Researcher: The target is the TF-B3 domain-containing protein from *Erythranthe guttata*, possibly just one domain of it.
Target sequence: MQRAAELLARLEQEYNLPSFVKCMLPSNVSQGFWLHLPKKFCTVNLPNEDTPVVLVDELGREHTTSYLLGRNGLSAGWRAFSMKHKLLKGDLLIFLLTEPCKFKVIHFF
Starting nanobody, numbered straight along the chain: QVQLVESGGGLVQAGGSLRLSCAASGFTRRPIKAAWYRQAPGKEREWVAAILIDTGATKYADSVKGRFTISRDNAKNTVYLQMNSLKPEDTAVYYCYVTNLYDYWGQGTQVTVSA

Folding the sequences together gives this model.
């Protein structure tokens, strides 16, 4: 995590886009496939309602997920994304909000 | 304008080695990560190896771990893929990939491994 905080600060300076880093937990990638998002981020940057959220991977492929307001997280569609990219616990992902409800996702170790 | 130029591909017999290079130029914002992908005929483009530009940390696909090595020379803005113990199933077009906020791809270099 020490290098992730430094990278995130650099990204905020260079791109001025809402972003966060998420370290993969077993509940995200092997047990339940649920991805909690930072509550403050969601409050500021995502709609105040359940809504589709698109994740764009490094190949430009779009993955539609379901953002659930009541739990501040991604549910439907996240399992498919996680499995397609073979995510493991401990993997770091950078989420950059490039358009309303659309994130570029960079797989950062 | 960003350019990624791959080189080092070719025809090699199984068990042989090749070294791919990807020379990068034209970046105004420092890259985050570089990677190699490959695509065999009739298959999806698949990830092979990645390196974080700032730290040098690396990660490999299981199919190449122990045989391939990704490295970078930041002074030359160049990323390398050393491929040892090549197998016919490594035959593909290999693509250099670099990302910062935007994704950049090279045009690809053919690697052919004969039995």
């Amino acid at each position: 995590m020490q290098r992730a905080a430094e990278l995130l600060a650099r990204l905020e300076q260079e791109y001025n886009l809402p972003s966060f880093v998420k370290c993969m937990l077993p509940s995200n990638v092997s047990q339940g496939f649920w991805l909690h998002l930072p509550k403050k981020f969601c409050t500021v940057n995502l709609p105040n309602e359940d809504t589709p959220v698109v994740l764009v991977d490094e190949l430009g492929r779009e993955h539609t997920t379901s953002y659930l307001l009541g739990r501040n997280g991604l549910s439907a569609g996240w399992r498919a994304f996680s499995m397609k990219h073979k995510l493991l616990k401990g993997d770091l992902l950078i989420f950059l909000l490039t358009e309303p409800c659309k994130f570029k996702v960079i797989h950062f170790f | 304008q960003v350019q990624l130029v791959e080189s080092g591909g070719g025809l090699v017999q199984a068990g042989g080695s090749l070294r791919l290079s990807c020379a990068a130029s034209g970046f105004t914002r420092r890259p985050i990560k570089a990677a190699w992908y490959r695509q065999a005929p009739g298959k999806e483009r698949e990830w092979v190896a990645a390196i974080l530009i700032d730290t040098g940390a690396t990660k490999y696909a299981d199919s190449v771990k122990g045989r391939f090595t990704i490295s970078r020379d930041n002074a030359k803005n160049t990323v390398y893929l050393q491929m040892n113990s090549l197998k016919p199933e490594d035959t593909a077009v290999y693509y250099c990939y670099v990302t910062n906020l935007y994704d950049y791809w090279g045009q690809g270099t053919q690697v052919t491994v004969s039995a």

Modeller: Both the structures and the verdicts on binding here are computed, and no experiment stands behind them.

Researcher: Weaker or stronger: the binder with Lys33Arg + Ala50Phe?

Modeller: Much weaker, by prediction, so the starting design stays the current lead. Lys33, in CDR1, forms a salt bridge with the target's Glu58, and its side chain hydrogen-bonds to the backbone of His107. Ala50, in CDR2, rests against Phe109. Neither replacement can be placed reliably. Arginine keeps the positive charge, so added bulk at one or both positions is the likelier problem.

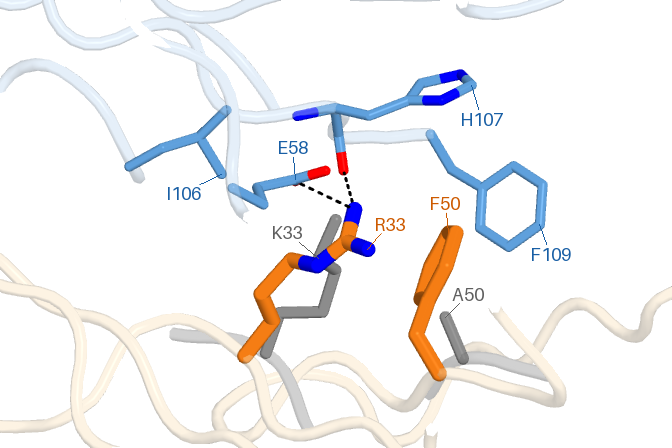
Lys33Arg and Ala50Phe, with the old side chains in gray, the new ones in orange and the target's Glu58, Ile106, His107 and Phe109 in blue. Each close-up shows one of several predicted models, with close polar atoms joined by dashes; the text follows the consensus of the predictions, so the two can differ.

Researcher: Leu52His + Asp54Ile + Tyr102Phe: good idea or bad idea for binding?

Modeller: Bad idea; predicted binding drops, and the lead is unchanged. In CDR2, Leu52 lies against the target's Phe108 and Phe109, while Asp54 pairs with Arg10. Tyr102, in CDR3, only grazes Lys104. The model gives no dependable position for the three new side chains. Isoleucine can't replace the charge that faces Arg10, which may be part of the cost, but the swaps came together.

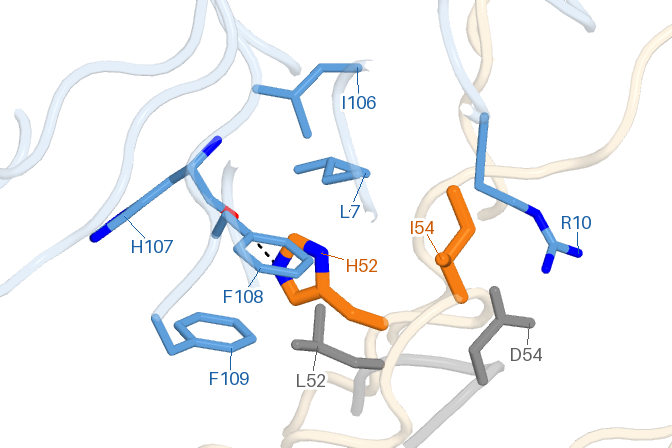
Leu52His and Asp54Ile beside the target's Leu7, Arg10, Phe108 and Phe109.

Researcher: Does Arg29Tyr + Asp54Gly + Tyr102Asn compromise binding relative to the current lead?

Modeller: Yes, the prediction is weaker binding, and this variant is dropped. Arg29, in CDR1, contacts the target's Tyr15 and hydrogen-bonds through its side chain to the backbone of Glu14. Asp54 again gives up its salt bridge with Arg10, and Tyr102 its slight touch on Lys104. The new contacts can't be read with confidence. Glycine has no side chain to answer Arg10, a plausible reason, though not an isolated one.

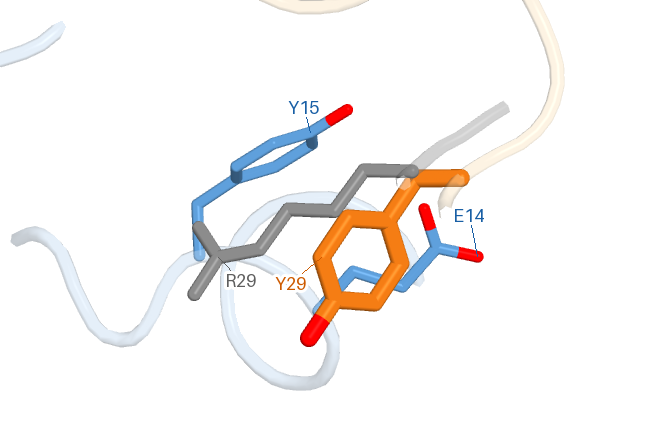
Arg29Tyr beside the target's Glu14 and Tyr15.

Researcher: Weaker or stronger: Leu52Phe + Lys59Ser + Tyr97Phe?

Modeller: Much weaker, as predicted, so the lead holds. Leu52 covers the target's Phe108 and Phe109. Lys59, also in CDR2, bridges to Asp91 and touches Phe109, and Tyr97, in CDR3, sits against Glu58. None of the replacements settles into a trustworthy position. Serine is short and uncharged, so losing the partner for Asp91 may hurt, but the shares can't be divided.

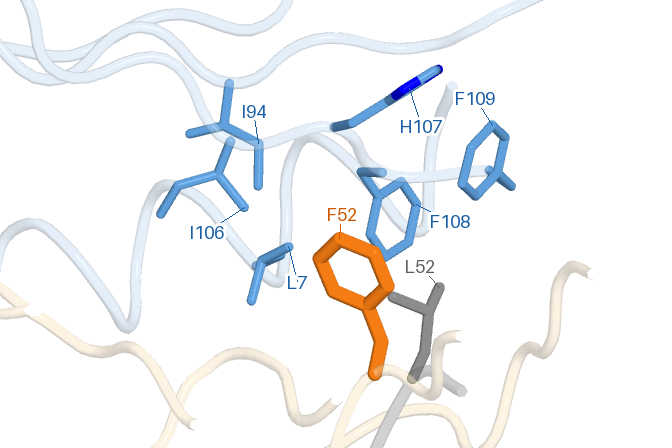
Leu52Phe beside the target's Leu7, Ile94, Phe108 and Phe109.

Researcher: Arg29Phe + Thr99Val: good idea or bad idea?

Modeller: Neither, really. Predicted binding holds about steady, and the swaps aren't carried forward. Phe29 keeps the contact with the target's Tyr15 but loses the hydrogen bond to Glu14's backbone. In CDR3, Thr99 gives up a hydrogen bond to Lys104, and Val99 rests on Ile106 instead. Polar contacts lost and nonpolar contact gained may roughly cancel.

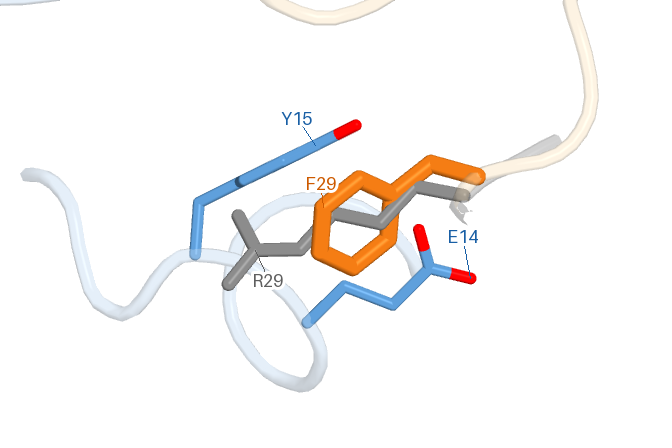
Arg29Phe beside the target's Glu14 and Tyr15.

Researcher: Does Lys33Arg + Ile51Val compromise binding?

Modeller: Yes, heavily, according to the prediction, and the lead stays put. Lys33 again loses its modelled links to the target's Glu58 and His107, with no reliable arrangement in their place. Ile51, in CDR2, had only a marginal touch on Phe109. Since arginine has the same charge, its larger head group may fit poorly here, although this pair doesn't prove it.

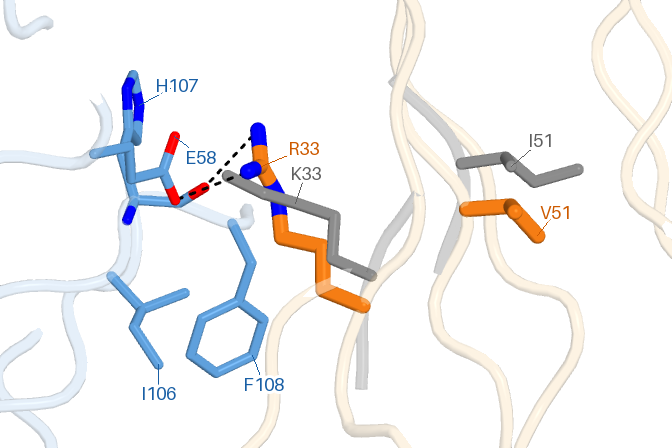
Lys33Arg beside the target's Glu58, Ile106, His107 and Phe108.

Researcher: Weaker or stronger: Leu52Tyr + Lys59Tyr + Tyr97Lys?

Modeller: Much weaker in the predictions, so it is set aside. The old contacts are Leu52 on the target's Phe108 and Phe109, Lys59 with Asp91 and Phe109, and Tyr97 on Glu58. The new ones are too uncertain to interpret. Tyr59 lacks the charge that met Asp91, a possible cost. Lys97 would bring a charge opposite to Glu58's, so charge alone doesn't explain the result.

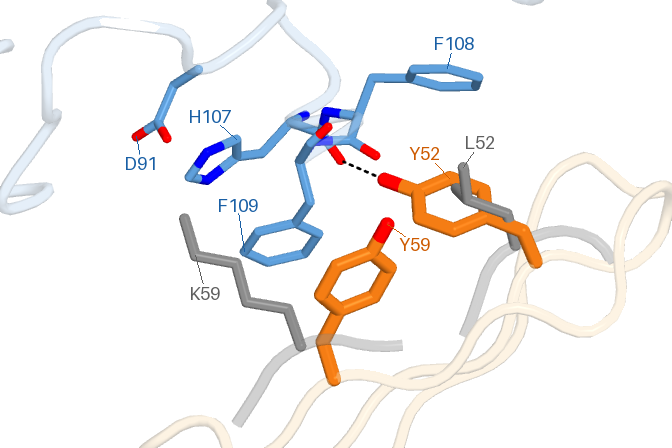
Leu52Tyr and Lys59Tyr beside the target's Asp91, His107, Phe108 and Phe109.

Researcher: What about Ala50Leu + Ala57Phe + Asp103Gly, good idea or bad idea?

Modeller: Bad idea; binding is predicted to fall, and the lead remains. Ala50 sits on the target's Phe109, and Ala57, also in CDR2, barely reaches it. Asp103, in CDR3, pairs with Lys104. The replacements have no well-defined placement. Glycine removes the charge facing Lys104, while the other two swaps add bulk; either could contribute.

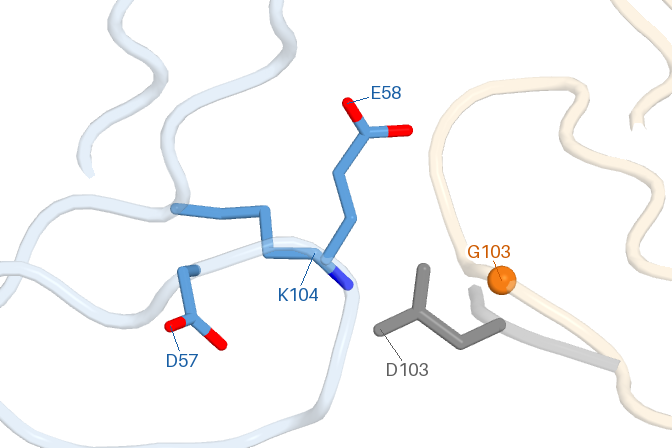
Asp103Gly beside the target's Asp57, Glu58 and Lys104.

Researcher: Does Pro31Ile + Tyr97Trp compromise binding relative to the current lead?

Modeller: No, it is predicted to match it, without displacing it. Pro31, in CDR1, loses a faint touch on the target's Arg10, and the neighbouring Arg30 loses a backbone hydrogen bond to that residue. Trp97 stays against Glu58 and adds a side-chain hydrogen bond to its backbone. Another large aromatic seems to suit position 97, perhaps offsetting the small losses in CDR1.

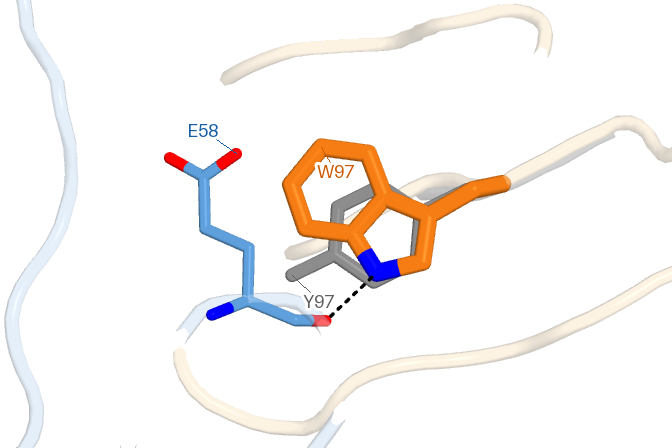
Tyr97Trp beside the target's Glu58.

Researcher: Weaker or stronger: Pro31Glu + Ala50Tyr + Lys59Tyr?

Modeller: Weaker, by prediction, so nothing changes in the lead. Pro31 brushes the target's Arg10, Ala50 lies on Phe109, and Lys59 touches Phe109 while bridging to Asp91. No clear contacts emerge for the new residues. Glu31 would have a charge suited to Arg10, so the likelier costs are Tyr50's bulk and the lost charge at position 59.

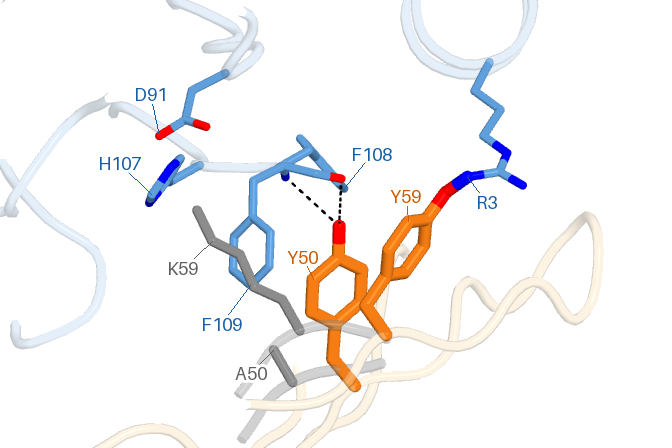
Ala50Tyr and Lys59Tyr beside the target's Arg3, Asp91, Phe108 and Phe109.

Researcher: Ile32Val + Ala57Phe: good idea or bad idea for binding?

Modeller: Bad idea; the predicted binding is weaker, and the lead stands. Ile32, in CDR1, fits against the target's Leu7 and Leu11, while Ala57 barely meets Phe109. The modelled positions after the swaps aren't dependable. Valine is slightly smaller and may fill the space near the leucines less well, but Phe57 could equally be at fault.

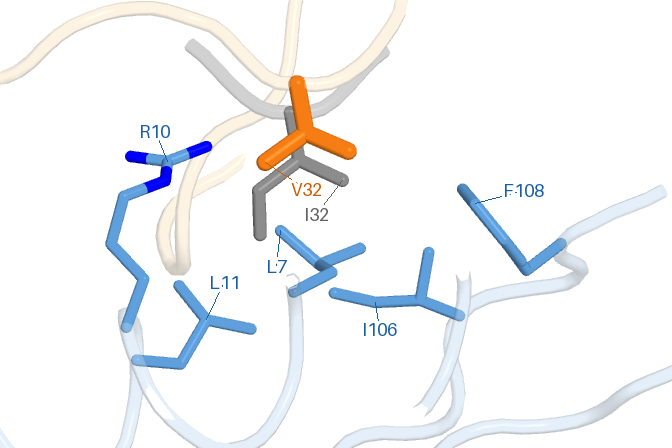
Ile32Val beside the target's Leu7, Leu11, Ile106 and Phe108.

Researcher: Does Thr55Glu + Ala57Met + Asp103Ile compromise binding?

Modeller: No, it's a predicted improvement, and all three swaps enter the current lead. Thr55, in CDR2, rests on the target's Arg3; Glu55 only grazes Arg3 and Leu7. Met57 makes fuller contact with Phe109 than alanine did. Ile103 gives up the salt bridge with Lys104 but settles on Glu58 and Leu59. The added nonpolar contact may outweigh the lost charge pair, though the swaps aren't separated.

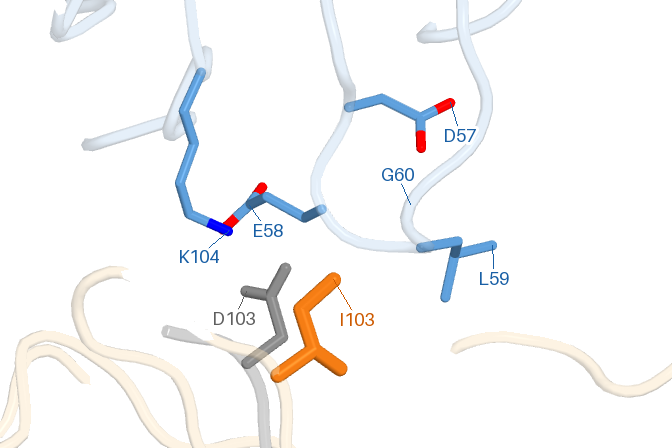
Asp103Ile beside the target's Glu58, Leu59 and Lys104.

Researcher: Weaker or stronger: Arg30Lys + Ile32Phe + Lys33Tyr on that lead?

Modeller: Much weaker, the predictions say, so the lead is kept. Arg30 sits near the target's like-charged Arg10, and lysine wouldn't relieve that. Ile32 now contacts Leu11 and Phe108. Lys33 holds Glu58, touches Phe109 and hydrogen-bonds to His107's backbone. The new side chains lack a credible placement. Tyrosine can't supply Lys33's charge opposite Glu58, one likely factor among the three.

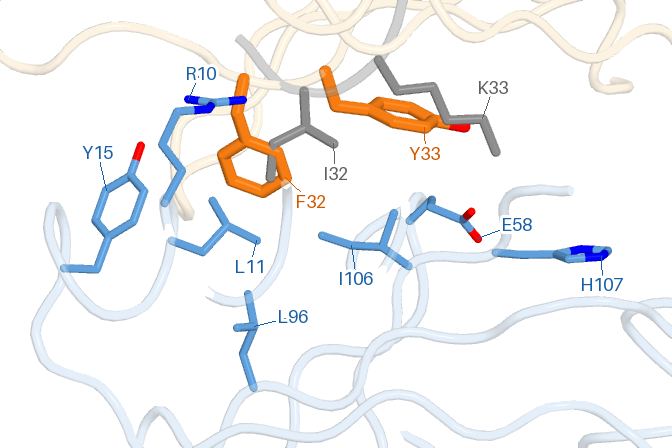
Ile32Phe and Lys33Tyr beside the target's Leu11, Glu58, Ile106 and His107.

Researcher: Ile32Lys + Asp54Arg: good idea or bad idea?

Modeller: Bad idea; predicted binding drops sharply, and the swaps are discarded. Ile32 sits among the target's Leu11 and Phe108, and Asp54 pairs with Arg10. The altered contacts can't be resolved. Lys32 would put charge in nonpolar surroundings, and Arg54 would set positive against positive. Both are plausible costs.

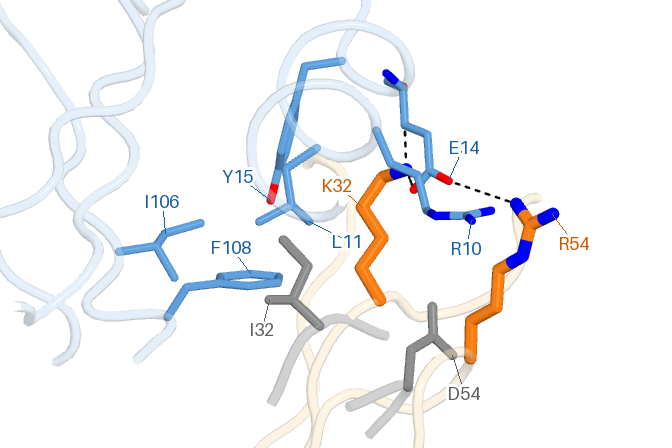
Ile32Lys and Asp54Arg beside the target's Arg10, Leu11, Tyr15 and Phe108.

Researcher: Does Arg29Tyr + Arg30Ser compromise binding relative to the current lead?

Modeller: No, it's an improvement by prediction, and both swaps are carried forward. Tyr29 keeps the contact with the target's Tyr15 but not the hydrogen bond to Glu14's backbone. Ser30 hydrogen-bonds to Glu14, and its backbone does so to Glu14 and Tyr15. Ile32 also gains Tyr15, while Glu55 and Met57 gain Phe108; Leu101, in CDR3, loses a backbone hydrogen bond to Lys104. Removing Arg30's positive charge near Arg10 probably helps.

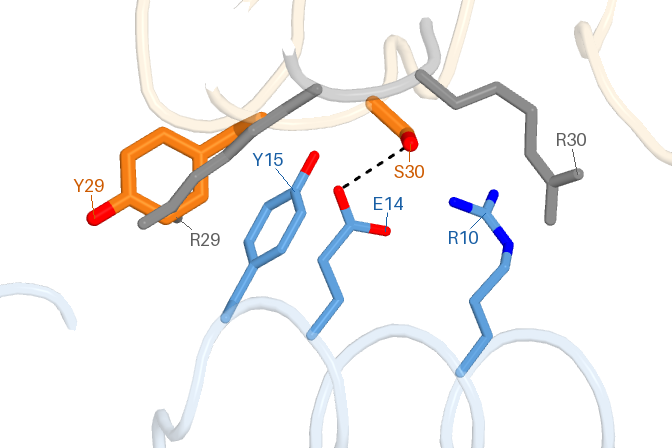
Arg29Tyr and Arg30Ser beside the target's Arg10, Glu14 and Tyr15.

Researcher: Weaker or stronger: Ile53Val + Thr99Val?

Modeller: Weaker, as modelled, so the lead stays. Residue 53, in CDR2, has no lasting contact with the target before or after. Thr99 loses its hydrogen bond to Lys104, and Val99 just skims Lys104 and Ile106. When Val99 was tried earlier, it rested more firmly on Ile106 and binding came out even. Here, too little nonpolar contact may replace the lost polar one.

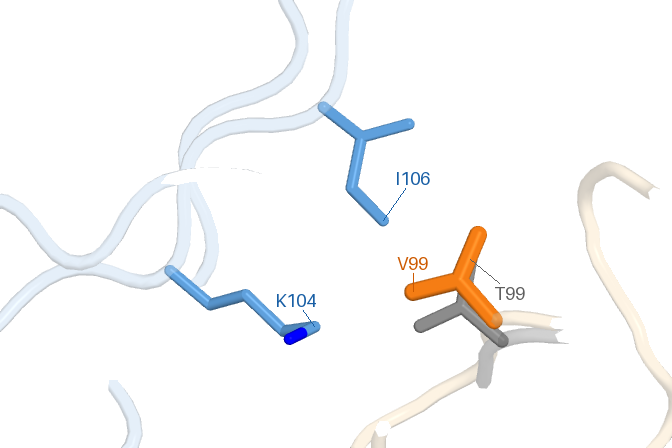
Thr99Val beside the target's Lys104 and Ile106.

Researcher: Lys59Glu + Ile103Ser: good idea or bad idea?

Modeller: Bad idea; predicted binding weakens, and the lead is unchanged. Glu59 touches the target's Phe108 and Phe109, where Lys59 met only Phe109. Ser103 swaps Ile103's contacts with Glu58 and Leu59 for a side-chain hydrogen bond to Glu58's backbone. Pro31 gains a backbone hydrogen bond to Arg10. Lys33 shifts from Glu58 and Phe109 towards Ile106 and Phe108, and the framework's Tyr37 loses Leu59. With gains and losses on both sides, the contacts don't explain the drop.

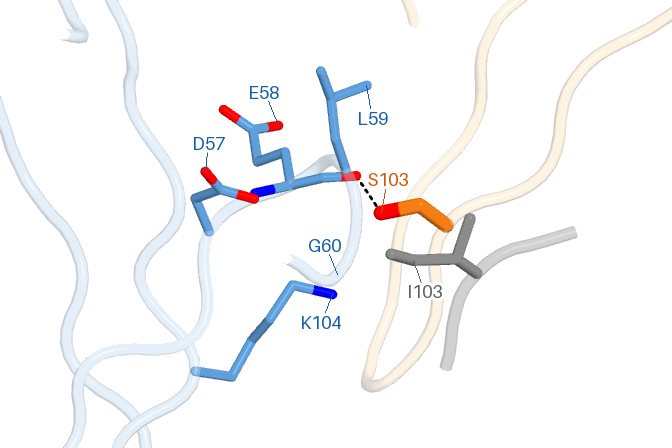
Ile103Ser beside the target's Glu58, Leu59 and Lys104.

Researcher: Does Ile53Val + Ile103Ser compromise binding?

Modeller: No, it's predicted to improve it, and the pair joins the lead. Val53 lightly touches the target's Arg10. Ser103 makes the same hydrogen bond to Glu58's backbone, with the same shift at Lys33 and loss at Tyr37. The backbones of Ser30 and Pro31 now both hydrogen-bond to Arg10, and Ile32 reaches Leu7. Those CDR1 contacts may tip the balance, but neither swap is isolated.

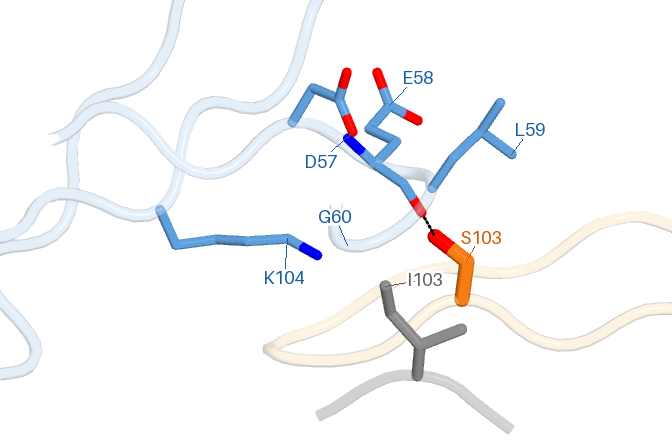
Ile103Ser beside the target's Glu58, Leu59 and Lys104.

Researcher: Which design comes out best overall?

Modeller: This last one. It is predicted to bind far better than the starting design, with moderate confidence in its modelled interface.
Best design: QVQLVESGGGLVQAGGSLRLSCAASGFTYSPIKAAWYRQAPGKEREWVAAILVDEGMTKYADSVKGRFTISRDNAKNTVYLQMNSLKPEDTAVYYCYVTNLYSYWGQGTQVTVSA

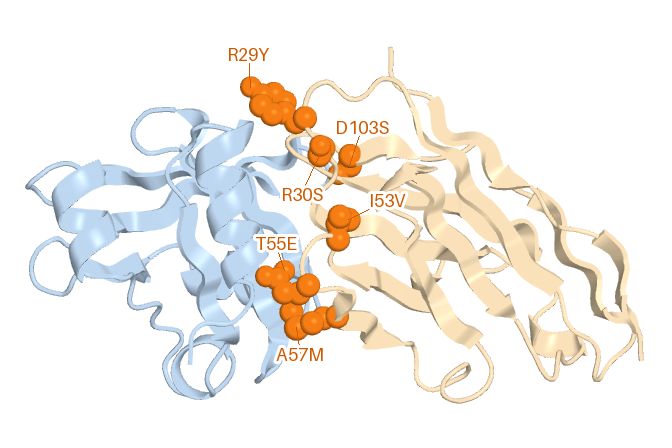
The whole complex, with the target in pale blue, the binder in pale orange and the side chains that differ from the start as orange spheres.

Researcher: So what does this target want from a binder?

Modeller: The predictions favor a nonpolar centre ringed by well-matched polar contacts. Ile32 and Leu52 serve the centre, meeting the target's Leu7 and Phe108; every replacement tried at either position came with a loss. Ala50 is best left small, since phenylalanine, leucine and tyrosine all appeared in weaker variants. At 57, methionine appears in an improvement and phenylalanine only in losses.

Around that centre, keep Lys33 for the target's Glu58 and Asp54 for Arg10. Even arginine at 33 accompanied large drops, so charge alone isn't enough. Keep Lys59 too: serine, tyrosine and glutamate all came with losses. At 30, a small polar serine looks better than a positive charge near Arg10. Position 29 favors an aromatic against Tyr15, though tyrosine has appeared in both a loss and a gain.

In CDR3, Tyr97 or tryptophan suits Glu58. Thr99 is the safer choice, as valine only broke even or lost. Position 103 tolerates isoleucine or serine, so its original salt bridge isn't essential. Because nearly every verdict covers several swaps at once, these are leanings to test one at a time.